# Fitting a minibinder to the acidic loops of ferredoxin

The site on ferredoxin posed a mixed chemical problem. Its loops presented negatively charged side chains and exposed backbone right beside a small nonpolar patch of isoleucine, cysteine, leucine and proline. A binder had to cover that patch while accommodating polar groups that would otherwise be satisfied by water.

Target sequence: MADNSNKVPENVSGSYYVDEECIGCELCVDTAPDNFKMAEDGTHAYVYKQPEGDSETELSDEALSSCPVDAIGDDG

Starting minibinder, 76 residues: HNYEWIKIGDNYYFKEKHRGYTLPARWSEKKKKISWAIVDRRKKEVVATGTYDISLEDLDDALDIIYDRFEEILNQ

Modelled complex:
Amino acid sequence: MADNSNKVPENVSGSYYVDEECIGCELCVDTAPDNFKMAEDGTHAYVYKQPEGDSETELSDEALSSCPVDAIGDDG
Amino acid sequence: HNYEWIKIGDNYYFKEKHRGYTLPARWSEKKKKISWAIVDRRKKEVVATGTYDISLEDLDDALDIIYDRFEEILNQ
């Protein structure tokens, strides 16, 4: 379960976020590239654009459910 | 093996990519926990993952076990 009190700092404001448990697996970027990207140092992902429309929302929800460390939340 | 960990803040990070898989790991100095995964990037699938308590001096042993698991996956 992601922790909305421990978000990584690069997230844009909104419901979706990556928290500090992220291990940098890059799966969420592969799944929802319109919404997630990797930090410059490669250690974690963050939300750079909140999902717009049904397609981005569906892929972002897939990224959330697939995260191996449950570091992606939608209660931001 | 002598693996190369990158320390950023209170975390040690390892990430390697082999033959379409990503093998990330993060060790938290604060929590004394490792989190890791083996991700098949082609299938967008988490093949294995784990989180457990471990001390800093045992991190390379943990990666040896993860790589043994990876070798088994490659031979299936």
């Amino acid at each position: 379960m992601a922790d909305n009190s421990n978000k990584v700092p690069e997230n844009v404001s909104g419901s979706y976020y990556v928290d500090e448990e992220c291990i940098g697996c890059e799966l969420c970027v592969d799944t929802a590239p319109d919404n997630f990207k990797m930090a410059e140092d490669g250690t974690h992902a963050y939300v750079y654009k909140q999902p717009e429309g049904d397609s981005e929302t569906e892929l972002s929800d897939e990224a959330l459910s697939s995260c191996p460390v449950d570091a992606i939340g939608d209660d931001g | 093996h002598n693996y190369e960990w990158i320390k950023i803040g209170d975390n040690y990070y390892f990430k390697e990519k082999h033959r379409g898989y990503t093998l990330p790991a993060r060790w938290s100095e604060k929590k004394k926990k490792i989190s890791w995964a083996i991700v098949d990037r082609r299938k967008k699938e988490v093949v294995a993952t784990g989180t457990y308590d471990i001390s800093l001096e045992d991190l390379d042993d943990a990666l040896d076990i993860i790589y043994d698991r990876f070798e088994e996956i490659l031979n299936q």

The binder faced the site with a sheet of five strands and their connecting loops. All structures were computed, as was every verdict on whether a substitution strengthened, weakened or maintained binding; nothing was measured. Each design was made from the best one so far, called the baseline, and compared with it.

## 1. K17E

K17E, on the binder's second strand, was predicted to be harmless, and the baseline stayed as it was. Lys17 had formed a salt bridge with target Glu26, whereas the glutamate found no lasting partner. Since even a charge reversal was tolerated, this bridge probably contributed little.

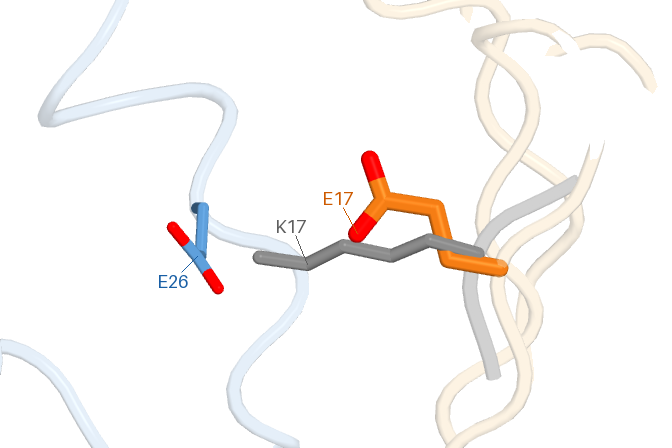
K17E beside target Glu26, with the old side chain in gray, the new one in orange and the target in blue. These views use one predicted model apiece and draw its polar contacts as dashes; the text counts only contacts that most of the models share.

## 2. Y13M, K17L and R26F

The design combining Y13M, K17L and R26F scored far below the baseline. On the third strand, Arg26 had hydrogen-bonded to the backbone of target Glu20, paired with Glu21 and rested against Ile23. Phenylalanine kept only the Ile23 contact. Binder Met13 still met target Thr43, Leu17 gave up the bridge to target Glu26, and binder Ile8 shifted from target Asp41 to Thr43. The lost polar contacts at position 26 were a plausible cause, although no substitution was isolated.

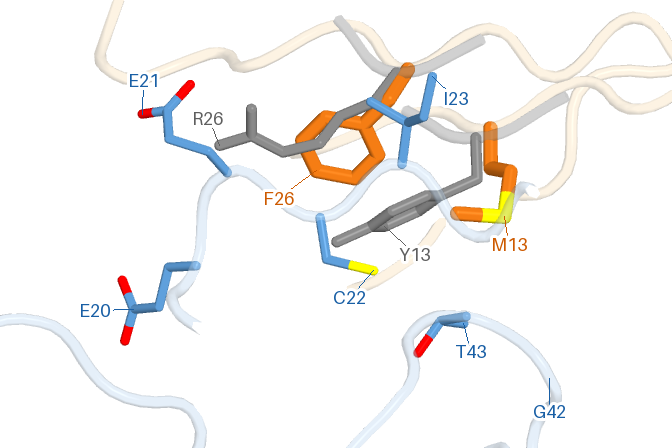
R26F and Y13M with target Glu20, Glu21, Ile23 and Thr43.

## 3. I8M, P24Y and R41M

With I8M, P24Y and R41M, the modelled interaction got much weaker. Binder Tyr24 covered target Ile23, Gly24 and Cys25, as proline had, and added a hydrogen bond to the Cys25 backbone. However, Met41 lost the arginine's bridges to target Glu26 and Asp30, and Met8 only grazed the target.

Despite new contacts with target Glu20 and Glu21, binder Lys15 also lost its backbone hydrogen bonds and Lys17 its salt bridge. The bulky ring may have displaced the sheet, but its effect could not be separated from the others.

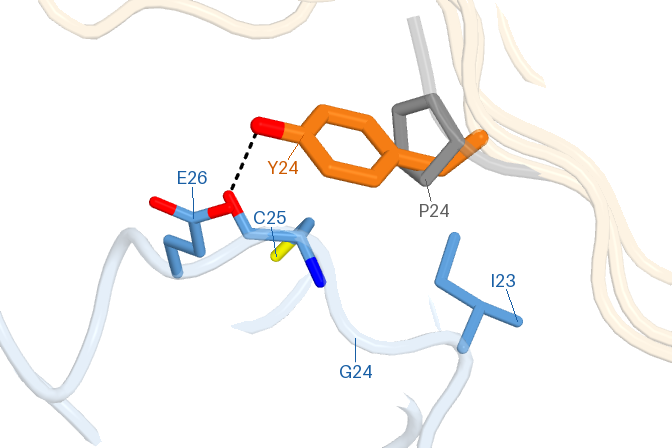
P24Y with target Ile23, Gly24, Cys25 and Glu26.

## 4. K17R, A37G and E45M

Together, K17R, A37G and E45M were predicted to be harmful. Arg17 preserved the bridge to target Glu26, and binder position 45 remained at the fringe of target Leu27. The clearest loss was on the fourth strand, where Ala37 had touched target Pro68 and glycine did not. Removing that methyl group may have left a gap or loosened the strand, though the other substitutions could have contributed.

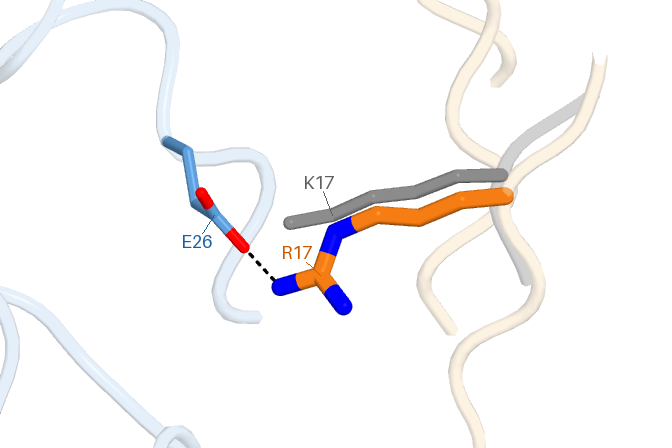
K17R beside target Glu26.

## 5. I8L

I8L, on the first strand, scored level with the baseline and was not kept. Isoleucine had leaned on target Asp41, while leucine only brushed Asp41 and Thr43. Binder Arg26 gained some contact with target Glu21. The exact branching of the side chain at position 8 seemed to matter little.

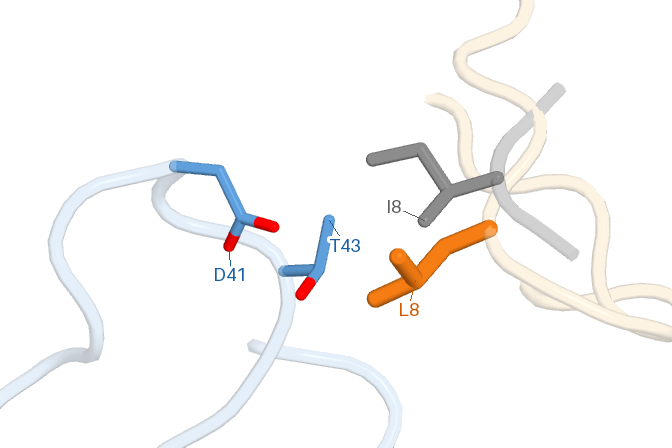
I8L with target Asp41 and Thr43.

## 6. I8R, Y13N and R26Y

The set I8R, Y13N and R26Y was predicted to be tolerated, leaving the baseline in place. Arg8 formed a salt bridge with target Glu20 and hydrogen bonds to the backbone of Glu20, Cys22 and Thr43. Asn13 bonded to the backbone of target Ile23 and Thr43. Tyr26 lost the bridge to target Glu21 but, unlike the earlier phenylalanine, retained the bond to the Glu20 backbone.

This richer network brought no net gain, perhaps because polar groups must shed water to pair up, or because gains and losses cancelled.

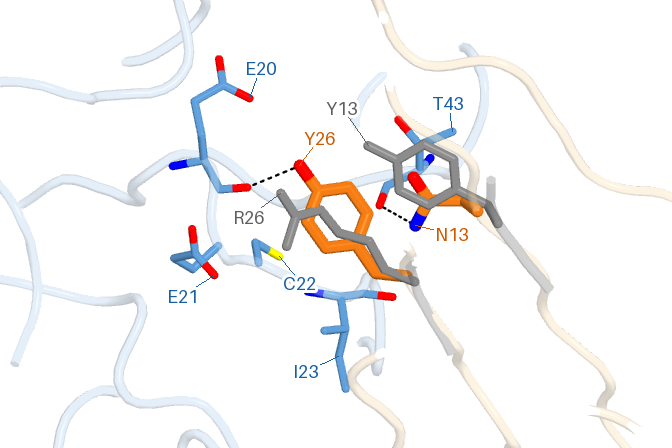
R26Y and Y13N with target Glu20, Glu21, Cys22, Ile23 and Thr43.

## 7. I6K

I6K scored above the baseline and was carried forward. Ile6, on the first strand, had made no persistent contact with the target. Lysine reached the backbone of target Asp41 and formed a hydrogen bond. Its long, flexible chain and positive tip probably suited this acidic loop, adding an attachment without sacrificing an existing one.

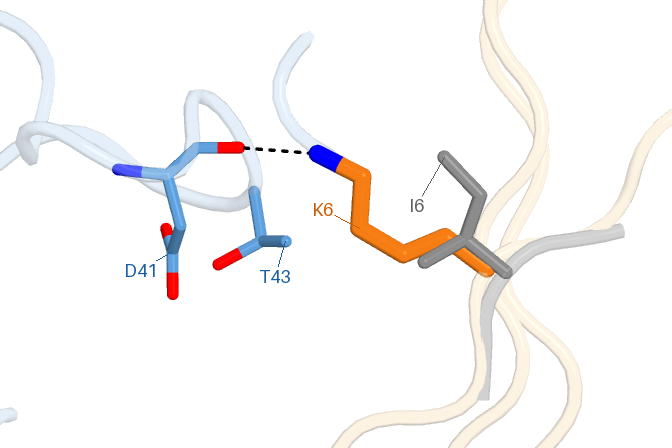
I6K with target Asp41 and Thr43.

## 8. D61K

The modelled interaction got weaker with D61K, in the binder's helix. Neither residue had a stable contact with the target, and the small gains elsewhere, binder Ile8 with target Thr43 and binder Pro24 with target Gly24, did not explain the result. Extra positive charge was evidently no guarantee of improvement against an acidic target.

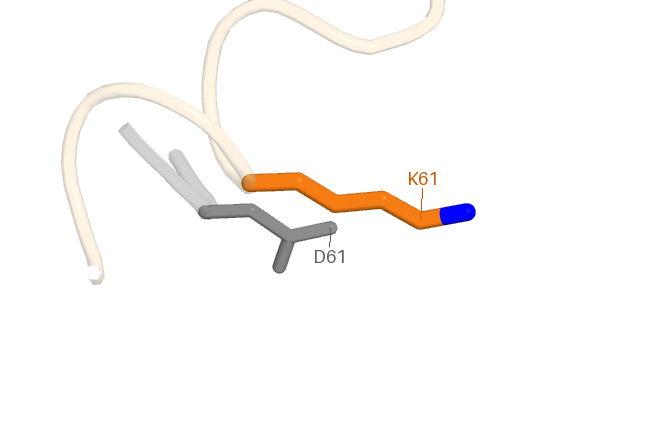
D61K, with no target residue close enough to be drawn.

## 9. P24A

P24A, on the third strand, was predicted to be harmless, and the baseline retained proline. Alanine lay against target Ile23 and Cys25 just as proline had, suggesting that either compact side chain fitted. Elsewhere, binder Ile8 and Lys44 lost contacts while Arg41 made closer contact with target Asp30, with no overall effect.

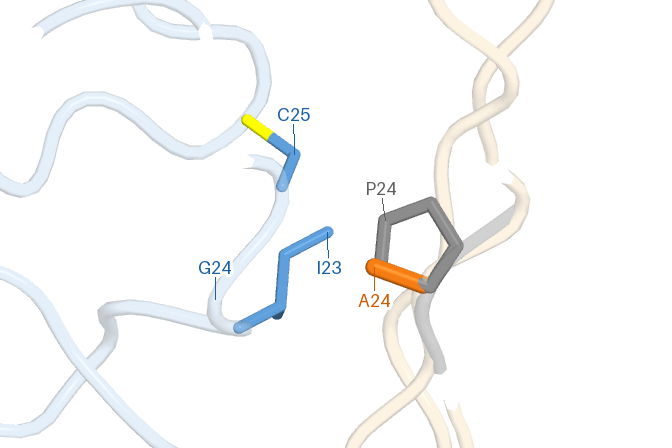
P24A with target Ile23, Gly24 and Cys25.

## 10. R26M, A37V and T49Q

Combining R26M, A37V and T49Q was predicted to be severely damaging. Met26 stayed against target Ile23 but lost the Glu20 backbone bond and the Glu21 bridge. Val37 added contact with target Ile23, and Gln49 bonded to the backbone of target Pro68, yet these did not compensate. As in design 2, a nonpolar residue at position 26 accompanied a large drop, although crowding by valine was also possible.

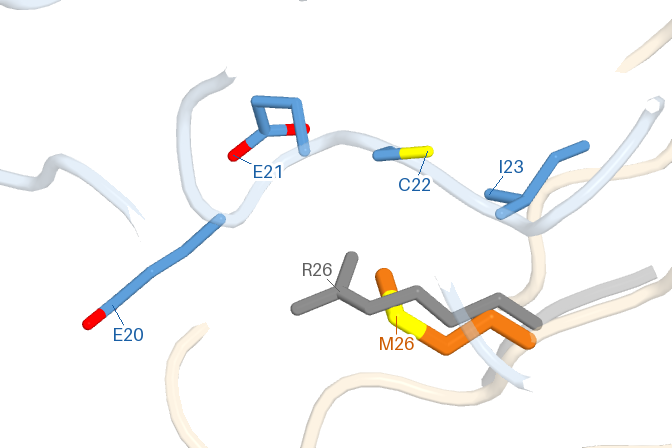
R26M with target Glu20, Glu21, Cys22 and Ile23.

## 11. K15R

K15R, on the second strand, scored below the baseline. Lys15 had bridged to target Glu26 while hydrogen-bonding to the backbone of Gly24 and Gly42. Arginine kept the bridge and the Gly42 bond but lost the bond to Gly24. Since the charge was unchanged, geometry was the likely cause: a compact ammonium group may fit between these loop segments better than a broad, flat guanidinium.

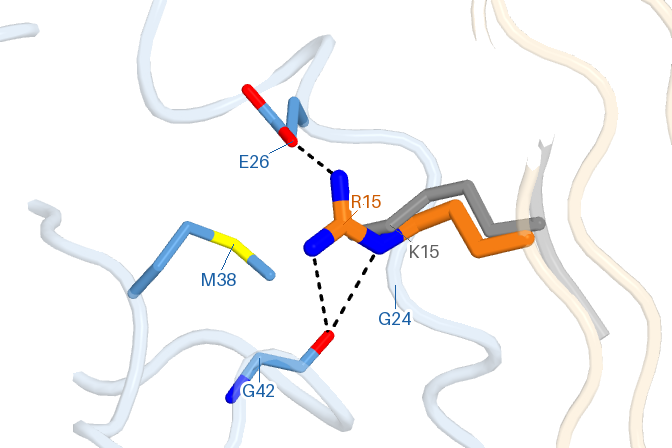
K15R with target Gly24, Glu26, Met38 and Gly42.

## 12. A37I

A37I made the modelled interaction much weaker. Isoleucine kept the alanine's contact with target Pro68 and also reached Ile23. Meanwhile, binder Arg26 left target Ile23 and moved its backbone bond from Glu20 to Cys22, and binder Lys31 lost its bridge to target Glu21. The larger side chain appeared to win its extra contact by disturbing its neighbours.

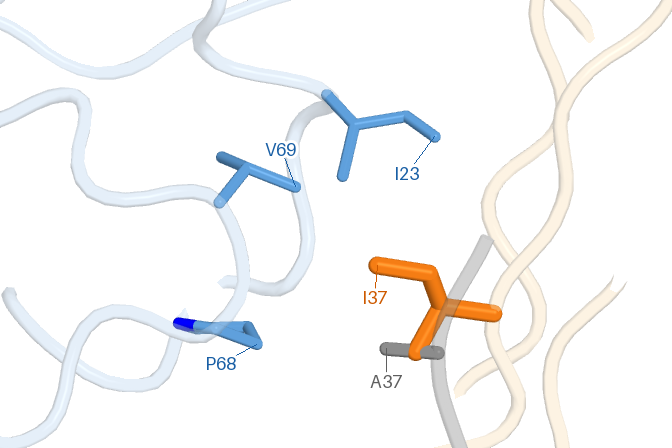
A37I with target Ile23, Pro68 and Val69.

## 13. K15L

The K15L design scored far below the baseline. Leucine merely skimmed target Gly24 and could supply neither the backbone hydrogen bonds nor the Glu26 bridge. Arginine had removed part of this network at a smaller cost, so the two results together pointed to binder Lys15 as a polar anchor.

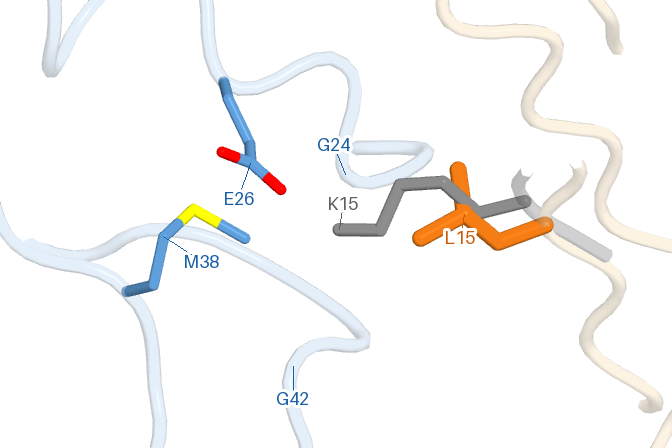
K15L with target Gly24, Glu26, Met38 and Gly42.

## 14. P24A, K44I and F70Y

P24A, K44I and F70Y were jointly predicted to be advantageous, and all three joined Lys6 in the new baseline. On the fifth strand, Lys44 had touched target Leu27 and bonded to the Asp30 backbone. Isoleucine instead settled against Asp30 and Thr31 in the target's helix. Ala24 preserved the proline's contacts, binder Thr22 gained contact with target Cys25, and position 70 in the binder's helix still had no lasting partner on the target.

Because P24A alone had been neutral, K44I was a plausible contributor, offering a nonpolar, branched side chain well suited to a strand. An effect of F70Y or of the combination remained possible.

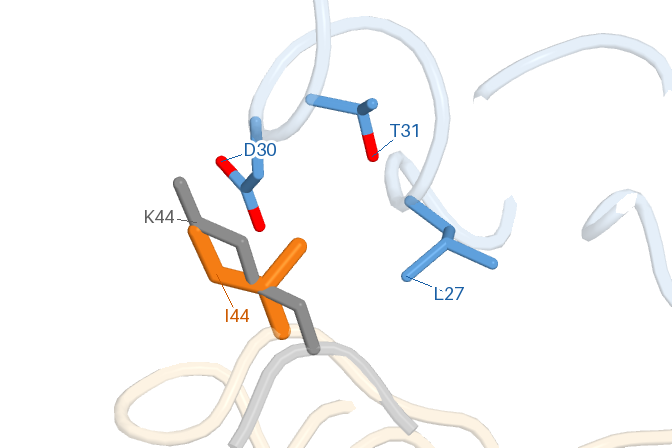
K44I with target Leu27, Asp30 and Thr31.

## 15. K6I, K15R and R41K

With K6I, K15R and R41K, the design scored below the baseline. Ile6 gave up the bond to the backbone of target Asp41, and Arg15 again missed the bond to target Gly24. Lys41 maintained the bridges to target Glu26 and Asp30. The earlier single substitutions made positions 6 and 15 the likelier sources of the decline.

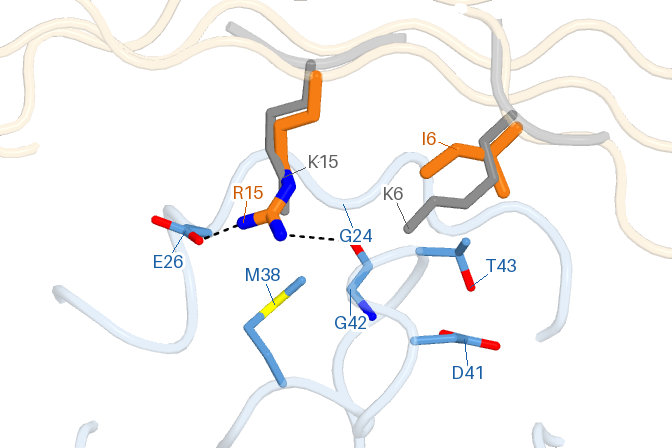
K15R and K6I with target Gly24, Glu26, Asp41, Gly42 and Thr43.

## 16. I44N

I44N was predicted to be harmful. Asparagine touched target Leu27 in place of Asp30 and Thr31, and binder Thr22 parted from target Cys25. This supported a preference for isoleucine's nonpolar surface over a short polar side chain against the target's helix, without proving that K44I alone had produced the earlier gain.

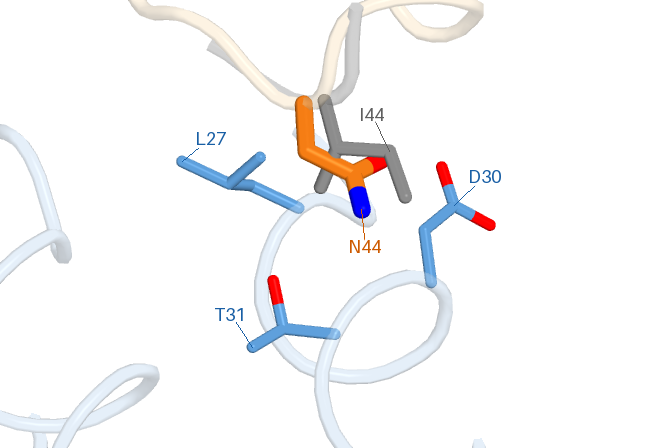
I44N with target Leu27, Asp30 and Thr31.

## 17. W36Y

W36Y, on the fourth strand, left the modelled interaction about as strong as before and was not adopted. Both aromatic residues made only glancing contact with target Ile23, which probably explained the tolerance. Binder Thr22 again lost contact with target Cys25, this time without evident cost.

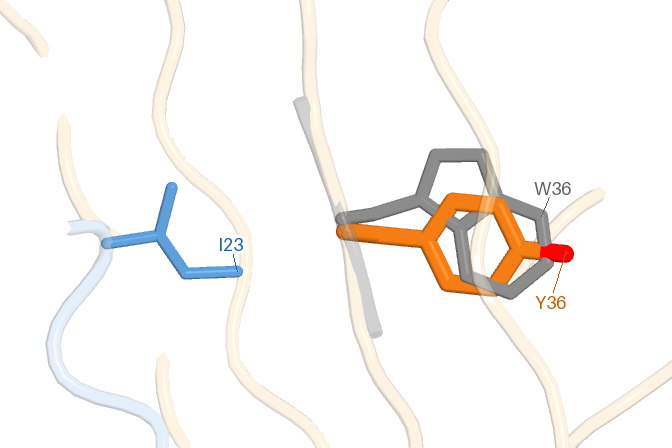
W36Y near target Ile23.

## 18. A24L

A24L was predicted to be highly damaging. Leucine touched target Gly24 as well as Ile23 and Cys25, but binder Thr22 and Val39 both lost target Cys25, and Ile44 lost target Thr31. The larger residue probably propped the sheet away from the loop. That reading fitted the whole series at position 24, where proline and alanine were interchangeable and the design containing tyrosine fared badly.

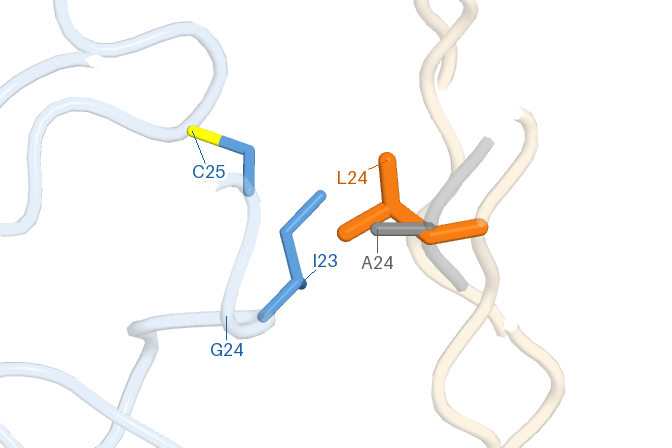
A24L with target Ile23, Gly24 and Cys25.

## 19. R41H

R41H, in a binder loop, scored about the same as the baseline, which kept arginine. Histidine replaced the salt bridges to target Glu26 and Asp30 with close contact to both and a hydrogen bond to Asp30. Binder Thr22 lost target Cys25, and Ile44 lost target Thr31. A full positive charge seemed dispensable here when a polar contact remained.

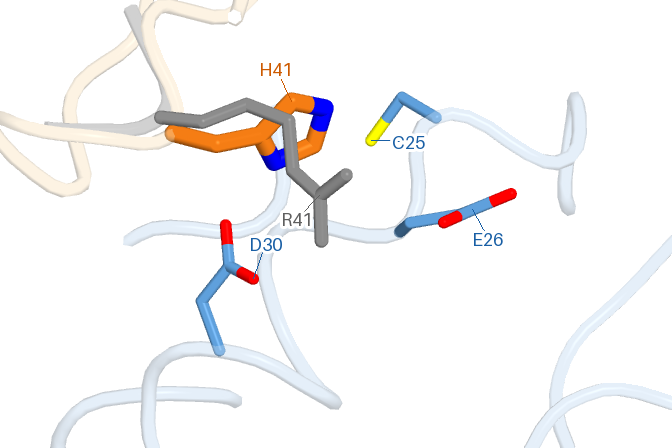
R41H with target Cys25, Glu26 and Asp30.

## What the predictions favored

The best design overall was design 14, which carried I6K, P24A, K44I and F70Y. It scored far above the starting binder, and its interface was predicted with confidence.

Final sequence: HNYEWKKIGDNYYFKEKHRGYTLAARWSEKKKKISWAIVDRRKIEVVATGTYDISLEDLDDALDIIYDRYEEILNQ

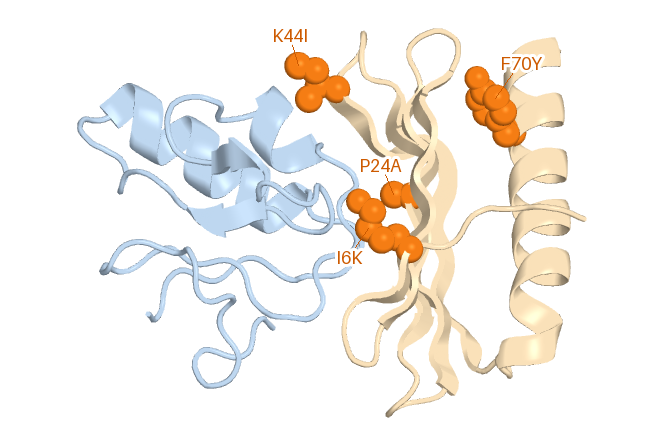
The final complex, with the target in pale blue, the binder in pale orange and the side chains that differ from the start as orange spheres.

The predictions favored hydrogen-bond donors placed to reach the backbone of the target's acidic loops. Lysine was preferred at binder position 15, where it linked target Gly24, Glu26 and Gly42, and at position 6, where it reached target Asp41. Position 26 appeared to need a donor for the backbone of target Glu20, supplied by arginine or, in one combination, tyrosine.

Over target Ile23, Cys25 and Pro68, the models favored small side chains: alanine or proline at binder position 24 and alanine at 37. Binder Val39 and Val46, which were never varied, completed this nonpolar surface, and Ile44 extended it to the target's helix. Binder positions 8, 17, 36 and 41 each tolerated at least one alternative.

The predictions argued against bulk at positions 24 and 37, against replacing Lys15 even with arginine, and against asparagine at 44 or lysine at 61. Glycine at 37 and nonpolar residues at 26 were also suspect, though seen only in combinations. A new contact was a poor guide by itself, since several designs gained one while breaking others nearby.